Scientist: How does a nanobody grip a surface where small hydrophobic side chains lie beside both acids and bases? That is the problem at this largely helical site on the NIF system FeS cluster assembly NifU C-terminal domain-containing protein from Candidatus Azambacteria.

The target is: MTKDSKAKIRKVLNAIRPALALHAGDVELVDFEKKSGVVTLRLKGGCMACPFSPMTGKEIEKILKREAAEVKKVKIIN

The starting nanobody is: QVQLQESGGGLVQPGGSLRLSCAASGTEGLSYVLGWYRQAPGKERELVASINDDNRATYAESVEGRFTISRDNVKNTLYLQMNSLKPEDTAMYYCRDFLKDSWGQGTQVTVSS

Here is the predicted structure of the unmutated complex.
Amino acid sequence: MTKDSKAKIRKVLNAIRPALALHAGDVELVDFEKKSGVVTLRLKGGCMACPFSPMTGKEIEKILKREAAEVKKVKIIN
Amino acid sequence: QVQLQESGGGLVQPGGSLRLSCAASGTEGLSYVLGWYRQAPGKERELVASINDDNRATYAESVEGRFTISRDNVKNTLYLQMNSLKPEDTAMYYCRDFLKDSWGQGTQVTVSS
């Protein structure tokens, strides 16, 4: 089911949290739809969307796709 | 599967500069997110800079404007350019590969007047 996929996604998110925290940022896994491969994340705090953040939504999507093959797209919500 | 080795530390006067290097060895290169940490005597280890594979960097407020992190993906090397050094920058500096959860052995930076 989706349990193993969510665990892989959470492992990647946990590994990048220290970089997000430099500007009081964080990330939460909201949902993963296995059929479509869509991951929904909530970005919190800091400069998550600013041009100097190393962990923009696109960067997180790139990492997740490489580490979890089931991931096809990442959506960011607030 | 990755071994990290820091170099470039040393003794420098306030206002001086040092460039730290972190070389990765093994068959896998540096991963997507890398960082430099430091630990001063009696303090907790803190992240001072991070960089992704698109060369976007983020810095702790205490070093912003003075330190520059960079990476060379061809040489599999992470760098930290430290300018305008202050005594409070004295610490053991470590590089880290966040996704592989790998650390180097550290290199000492001492800023003393």

Colleague: All structures and effects of changes here come from computational prediction, not measurement. Numbering is sequential along each chain, not by an antibody scheme. At the start, the binder's Leu47, Thr58, Phe98 and Leu99 cover a mostly nonpolar stretch that includes target Val12, Ala15, Pro18 and Leu22. Binder Tyr32 rests on target Ile63 and Arg66, while two CDR2 aspartates meet the target's positive charges.

Scientist: What does T58M, in CDR2, do?

Colleague: Predicted binding stays about the same. Threonine touches target Leu22, His23 and Pro54, whereas methionine trades Pro54 for Ala19 and Phe52. Binder Tyr32 also gains a hydrogen bond to target Arg66, but the rearrangement brings no net benefit, so the starting design remains the baseline.

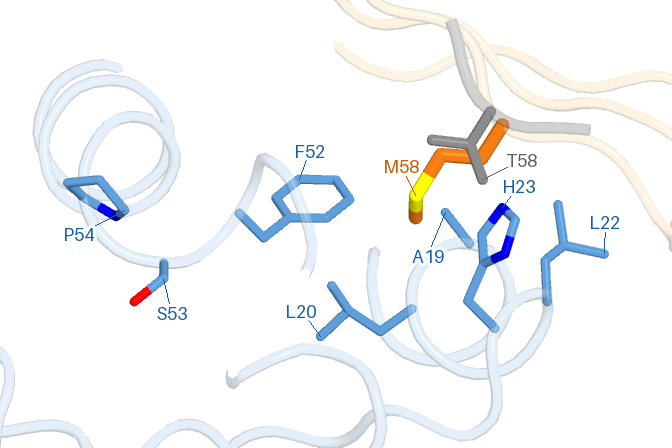
T58M near target Ala19, Leu22, His23 and Phe52, with the old side chain gray, the new one orange and target residues blue. These views use one predicted model apiece and draw its polar contacts as dashes; a bond that most other predictions lack is treated as absent in the text.

Scientist: And F98Y, in CDR3?

Colleague: It is predicted to diminish binding. Phenylalanine lies against target Ala15 and Pro18, and with tyrosine the binder cannot be placed reliably. A hydroxyl at the tip of a rigid ring may be hard to accommodate there.

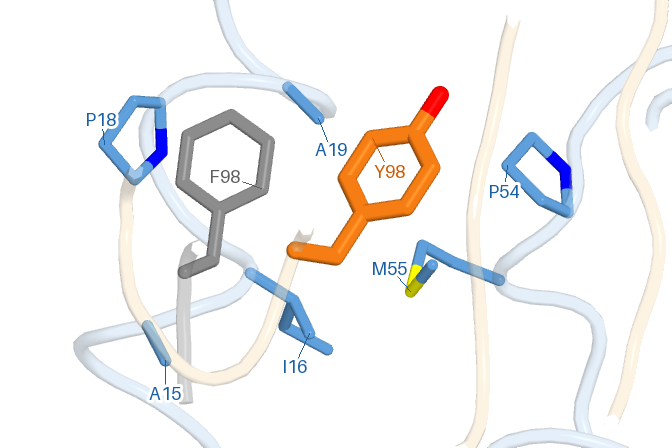
F98Y with target Ala15, Ile16, Pro18 and Ala19.

Scientist: What about S50E, in CDR2?

Colleague: That design is predicted to bind more weakly. Serine only grazes target Ala19, and glutamate yields no dependable pose. Plausibly a longer, charged side chain fits poorly against this nonpolar surface.

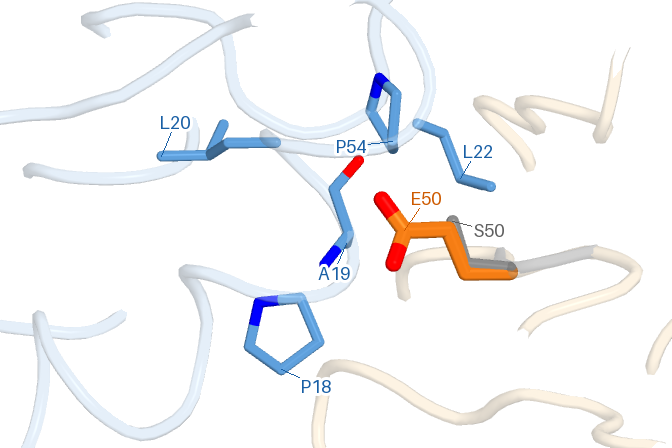
S50E overlaid on the baseline pose, beside target Pro18, Ala19 and Leu22.

Scientist: How does T58L compare?

Colleague: It leaves predicted binding essentially unchanged. Leucine keeps target Pro54 and reaches Ala19 but gives up Leu22 and His23, while binder Tyr32 picks up target Lys62. The exchange seems even, and threonine stays.

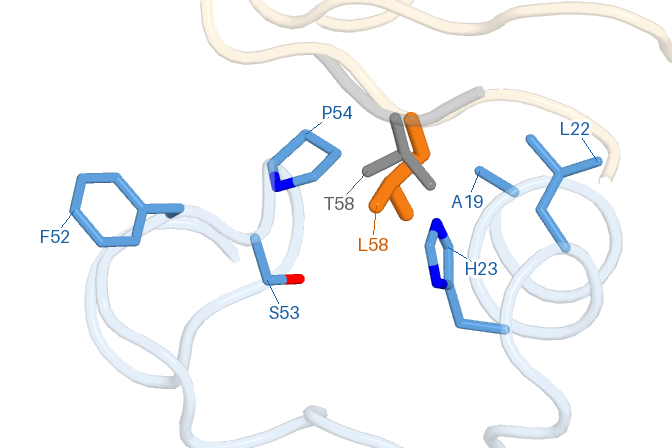
T58L among target Ala19, Leu22, His23 and Pro54.

Scientist: What happens with L99Y, in CDR3?

Colleague: Expected binding hardly moves. Tyrosine retains leucine's contacts with target Val12 and Ala15, adds Lys11 and Glu67, and hydrogen-bonds to that glutamate. Binder Tyr32, Asn52 and Arg56 gain contacts too, so a busier interface need not be a better one. Leucine is kept.

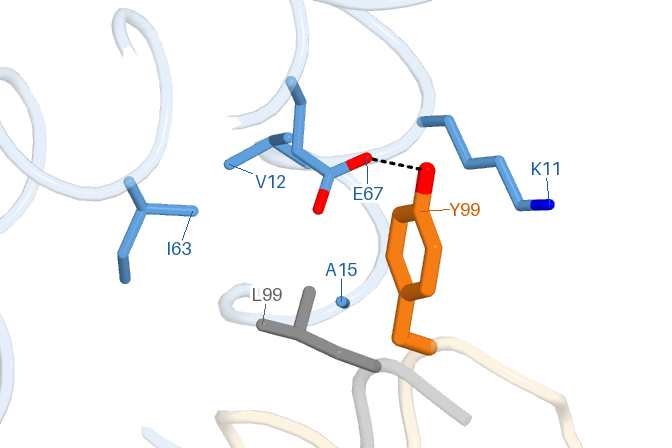
L99Y with target Lys11, Val12, Ala15 and Glu67.

Scientist: And Y32S, in CDR1?

Colleague: This change is predicted to boost binding. The tyrosine ring leans on target Ile63 and Arg66, whereas serine hydrogen-bonds to Glu67. A small hydroxyl-bearing residue may suit this charged helix face better than a bulky ring does. Ser32 enters the baseline.

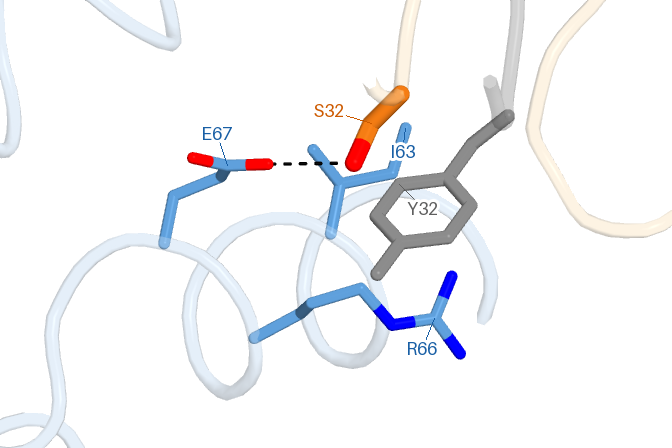
Y32S beside target Ile63, Arg66 and Glu67.

Scientist: On that background, what does L99H do?

Colleague: The design is predicted to bind far more weakly. Leucine now touches target Val12, Ala15 and Glu67, and histidine leaves no trustworthy pose to inspect. Since tyrosine is tolerated on the earlier background, size is an unlikely cause. Histidine may be too polar to cover this patch.

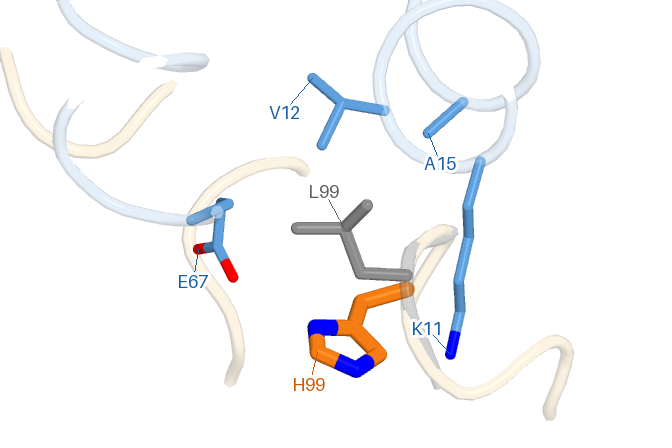
L99H overlaid on the baseline pose, near target Val12, Ala15 and Glu67.

Scientist: What about L34V, in CDR1?

Colleague: It is predicted to be neutral. Neither side chain makes lasting contact with the target, which probably explains the indifference. The baseline keeps leucine.

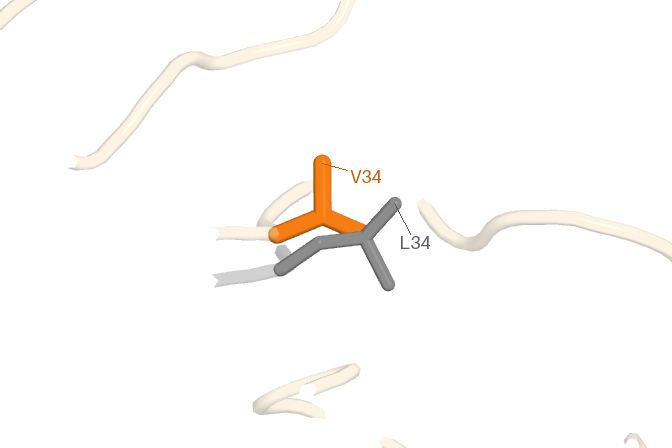
L34V, with no target residue near enough to be drawn.

Scientist: And D53L, in CDR2?

Colleague: Predicted binding holds level. Aspartate's salt bridge with target Arg66 gives way to leucine lying against the same arginine, and binder Thr58 gains contact with target His23. Arginine's hydrocarbon stem offers a packing surface, which may offset the lost charge pairing. Aspartate stays.

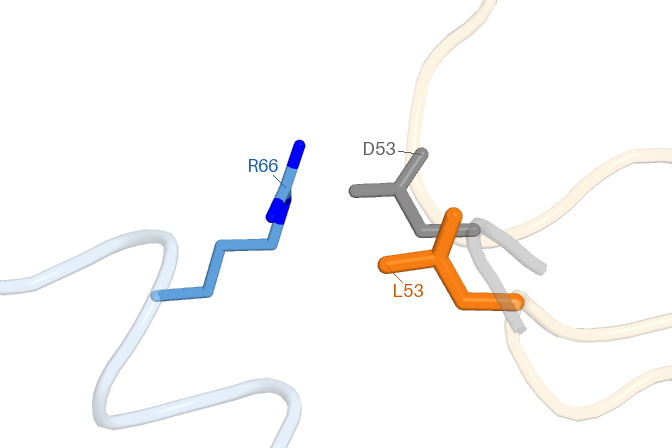
D53L next to target Arg66.

Scientist: How does F98Q fare?

Colleague: With it, the nanobody is predicted to bind more tightly. Glutamine gives up the ring's contact with target Pro18 but stays against Ala15 and hydrogen-bonds to its backbone. Elsewhere, binder Val33 gains target Ala15, and binder Asn52 loses a hydrogen bond to target Glu59. A flexible amide can perhaps reach a backbone partner that phenylalanine cannot bond to and rigid tyrosine cannot aim at. Gln98 joins Ser32 in the baseline.

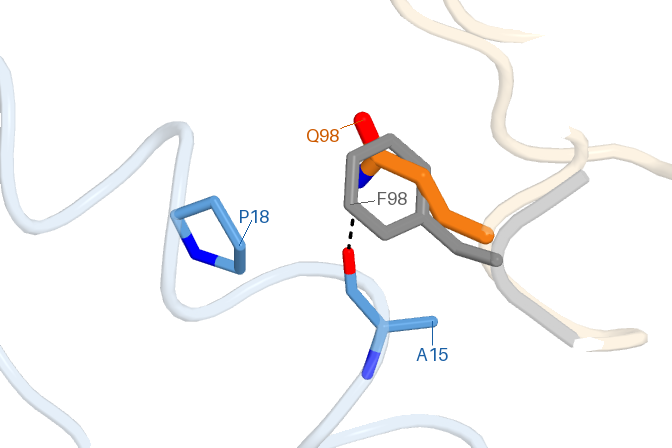
F98Q beside target Ala15 and Pro18.

Scientist: What does D53Q do?

Colleague: It makes no real difference to predicted binding. Glutamine rests against target Arg66 in place of the salt bridge, and binder Leu47, in the framework, gains target Ala19. The negative charge again looks dispensable, though the baseline retains it.

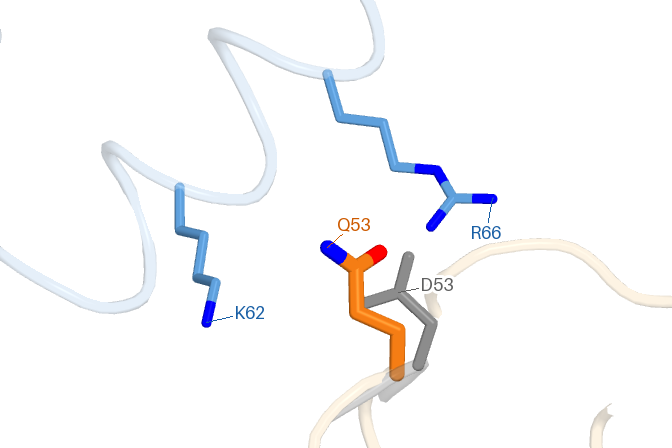
D53Q with target Lys62 and Arg66.

Scientist: And V33I, in CDR1?

Colleague: The modelled affinity is much the same. Both residues contact target Ala15, Ile16 and Ile63, so the extra carbon finds no new partner. Valine remains.

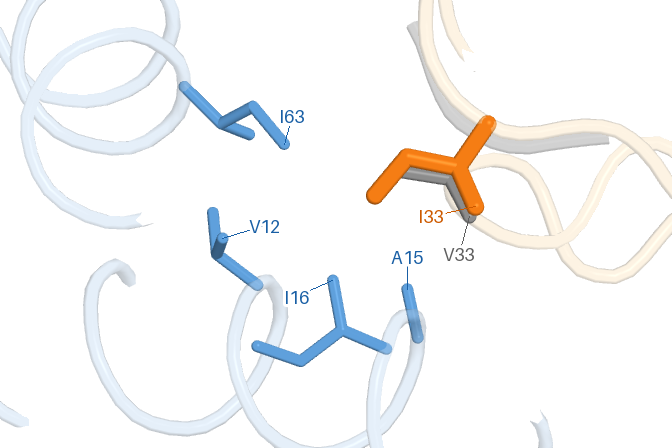
V33I among target Val12, Ala15, Ile16 and Ile63.

Scientist: What about T58E?

Colleague: It is predicted neither to boost nor to diminish binding. Threonine's contacts with target Ala19, Leu22 and Pro54 are replaced by a hydrogen bond from glutamate to target His23. This position seems to accept either nonpolar or polar interactions, and threonine carries on.

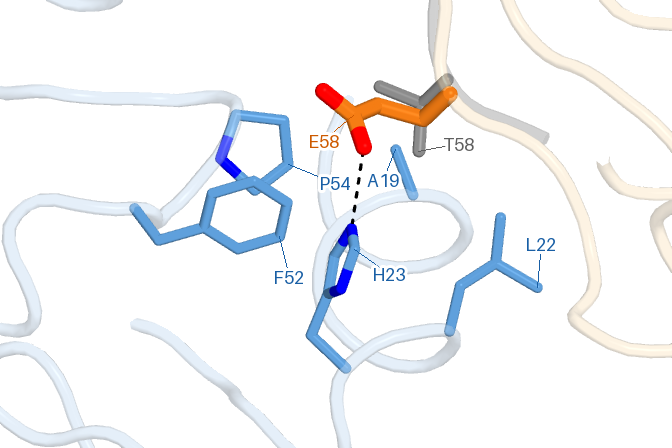
T58E near target Ala19, Leu22, His23 and Pro54.

Scientist: How about D53M?

Colleague: Binding is expected to match the baseline, which stays as it is. Methionine, like leucine and glutamine, lies along target Arg66 without the salt bridge. Hydrogen bonds appear from binder Ser32 to target Arg66 and from binder Asn52 to target Glu59, with no overall gain.

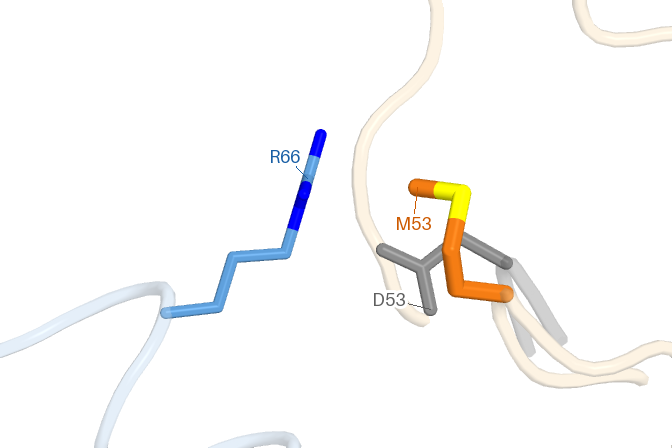
D53M beside target Arg66.

Scientist: And R56N, in CDR2?

Colleague: Little changes in predicted binding. Arginine touches target Glu59, and asparagine keeps that contact while adding a hydrogen bond. The bond may just compensate for removing a positive charge near an acid. Arginine is retained.

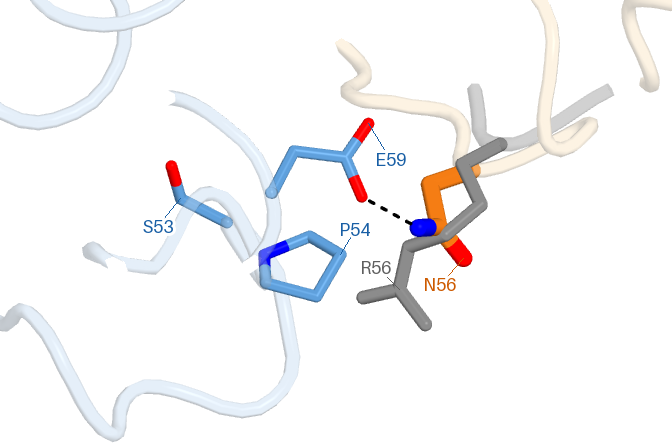
R56N with target Ser53, Pro54 and Glu59.

Scientist: What happens with D54S, in the same loop?

Colleague: It is predicted to boost binding and is carried forward. Aspartate only brushes target Lys62, and serine brushes Lys62 and Glu59. In the starting design this aspartate sits close to target Glu59, so relief of charge repulsion is a plausible reason.

Other contacts shift too, which clouds that explanation. Binder Ser32 moves its hydrogen bond from target Glu67 to Arg66 and meets Ile63. Binder Leu47 gains target Ala19, while binder Val33 and Thr58 lose target Ala15 and Leu22, respectively.

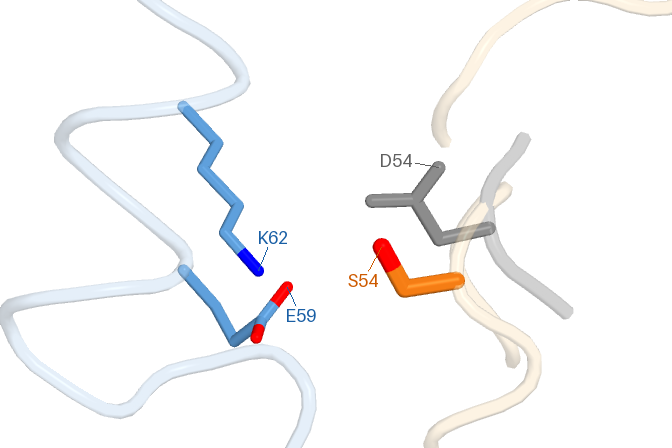
D54S near target Glu59 and Lys62.

Scientist: And S54T?

Colleague: That design is predicted to bind more weakly, so serine stays. Threonine loses the light contact with target Glu59 and Lys62. Binder Thr58 also loses a hydrogen bond to target His23, although binder Val33 regains target Ala15. Being uncharged is apparently not enough, and the branched side chain may alter how the loop sits.

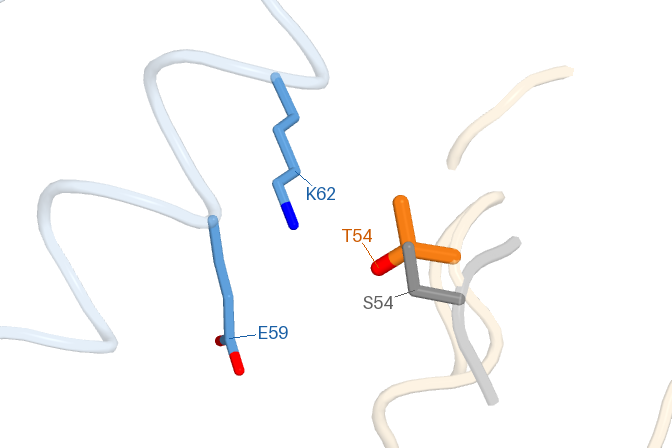
S54T near target Glu59 and Lys62.

Scientist: What does N52T, also in CDR2, do?

Colleague: Predicted binding is about equal, and asparagine is kept. Threonine preserves the hydrogen bond to target Glu59 and exchanges contact with Pro54 for Glu59 and Ile63. Binder Ser32 switches back from target Arg66 to Glu67, and binder Val33 gains target Ala15. Meanwhile, binder Arg56 loses a salt bridge to target Glu59, and binder Thr58 its bond to target His23. These gains and losses appear to cancel.

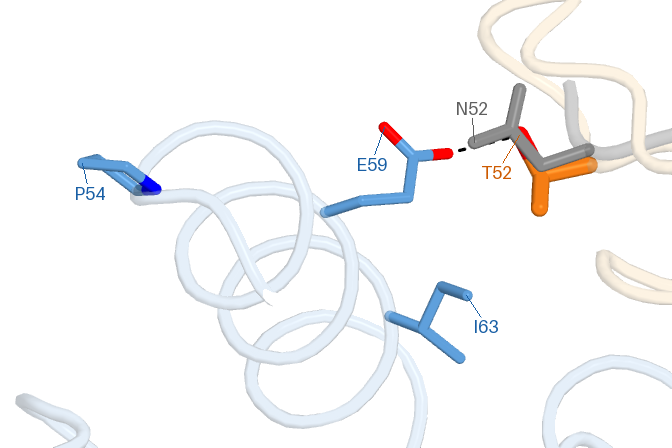
N52T among target Pro54, Glu59 and Ile63.

Scientist: Which design is best overall?

Colleague: The one combining Y32S, F98Q and D54S. It is predicted to bind far more tightly than the starting nanobody, though confidence in its modelled interface is only moderate.

Its sequence is: QVQLQESGGGLVQPGGSLRLSCAASGTEGLSSVLGWYRQAPGKERELVASINDSNRATYAESVEGRFTISRDNVKNTLYLQMNSLKPEDTAMYYCRDQLKDSWGQGTQVTVSS

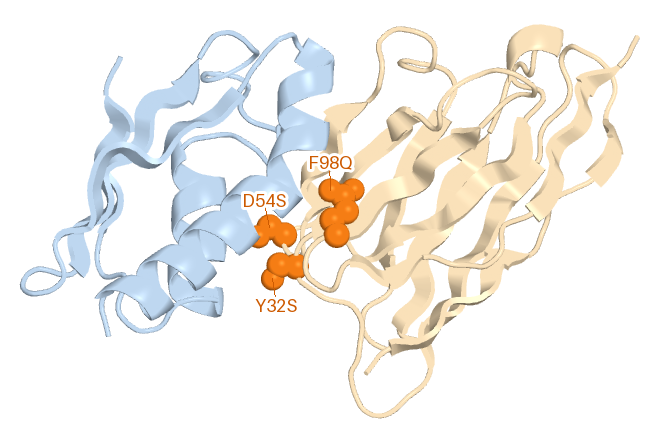
The whole final complex, with the target pale blue, the binder pale orange and the side chains changed by Y32S, D54S and F98Q as orange spheres.

Scientist: So what does this target want from a binder?

Colleague: The predictions favor hydrophobic cover combined with well-placed, uncharged polar groups. The cover comes from binder Val33 on target Ile16 and Ile63, binder Leu47 on target Pro18, Ala19 and Leu22, and binder Leu99 on target Val12 and Ala15. Isoleucine also serves at 33, and tyrosine at 99.

For the polar groups, they favor serine at binder position 32, within reach of target Arg66 or Glu67, glutamine at 98, bonding to the backbone of target Ala15, and serine at 54. Binder Asn52 and Arg56 engage target Glu59, a job that threonine and asparagine, respectively, can also do. Binder positions 53 and 58 touch the target but tolerate varied chemistry.

On the binder, the predictions argue against glutamate at 50, aspartate or threonine at 54, aromatic rings at 98, tyrosine at 32 and, most strongly, histidine at 99.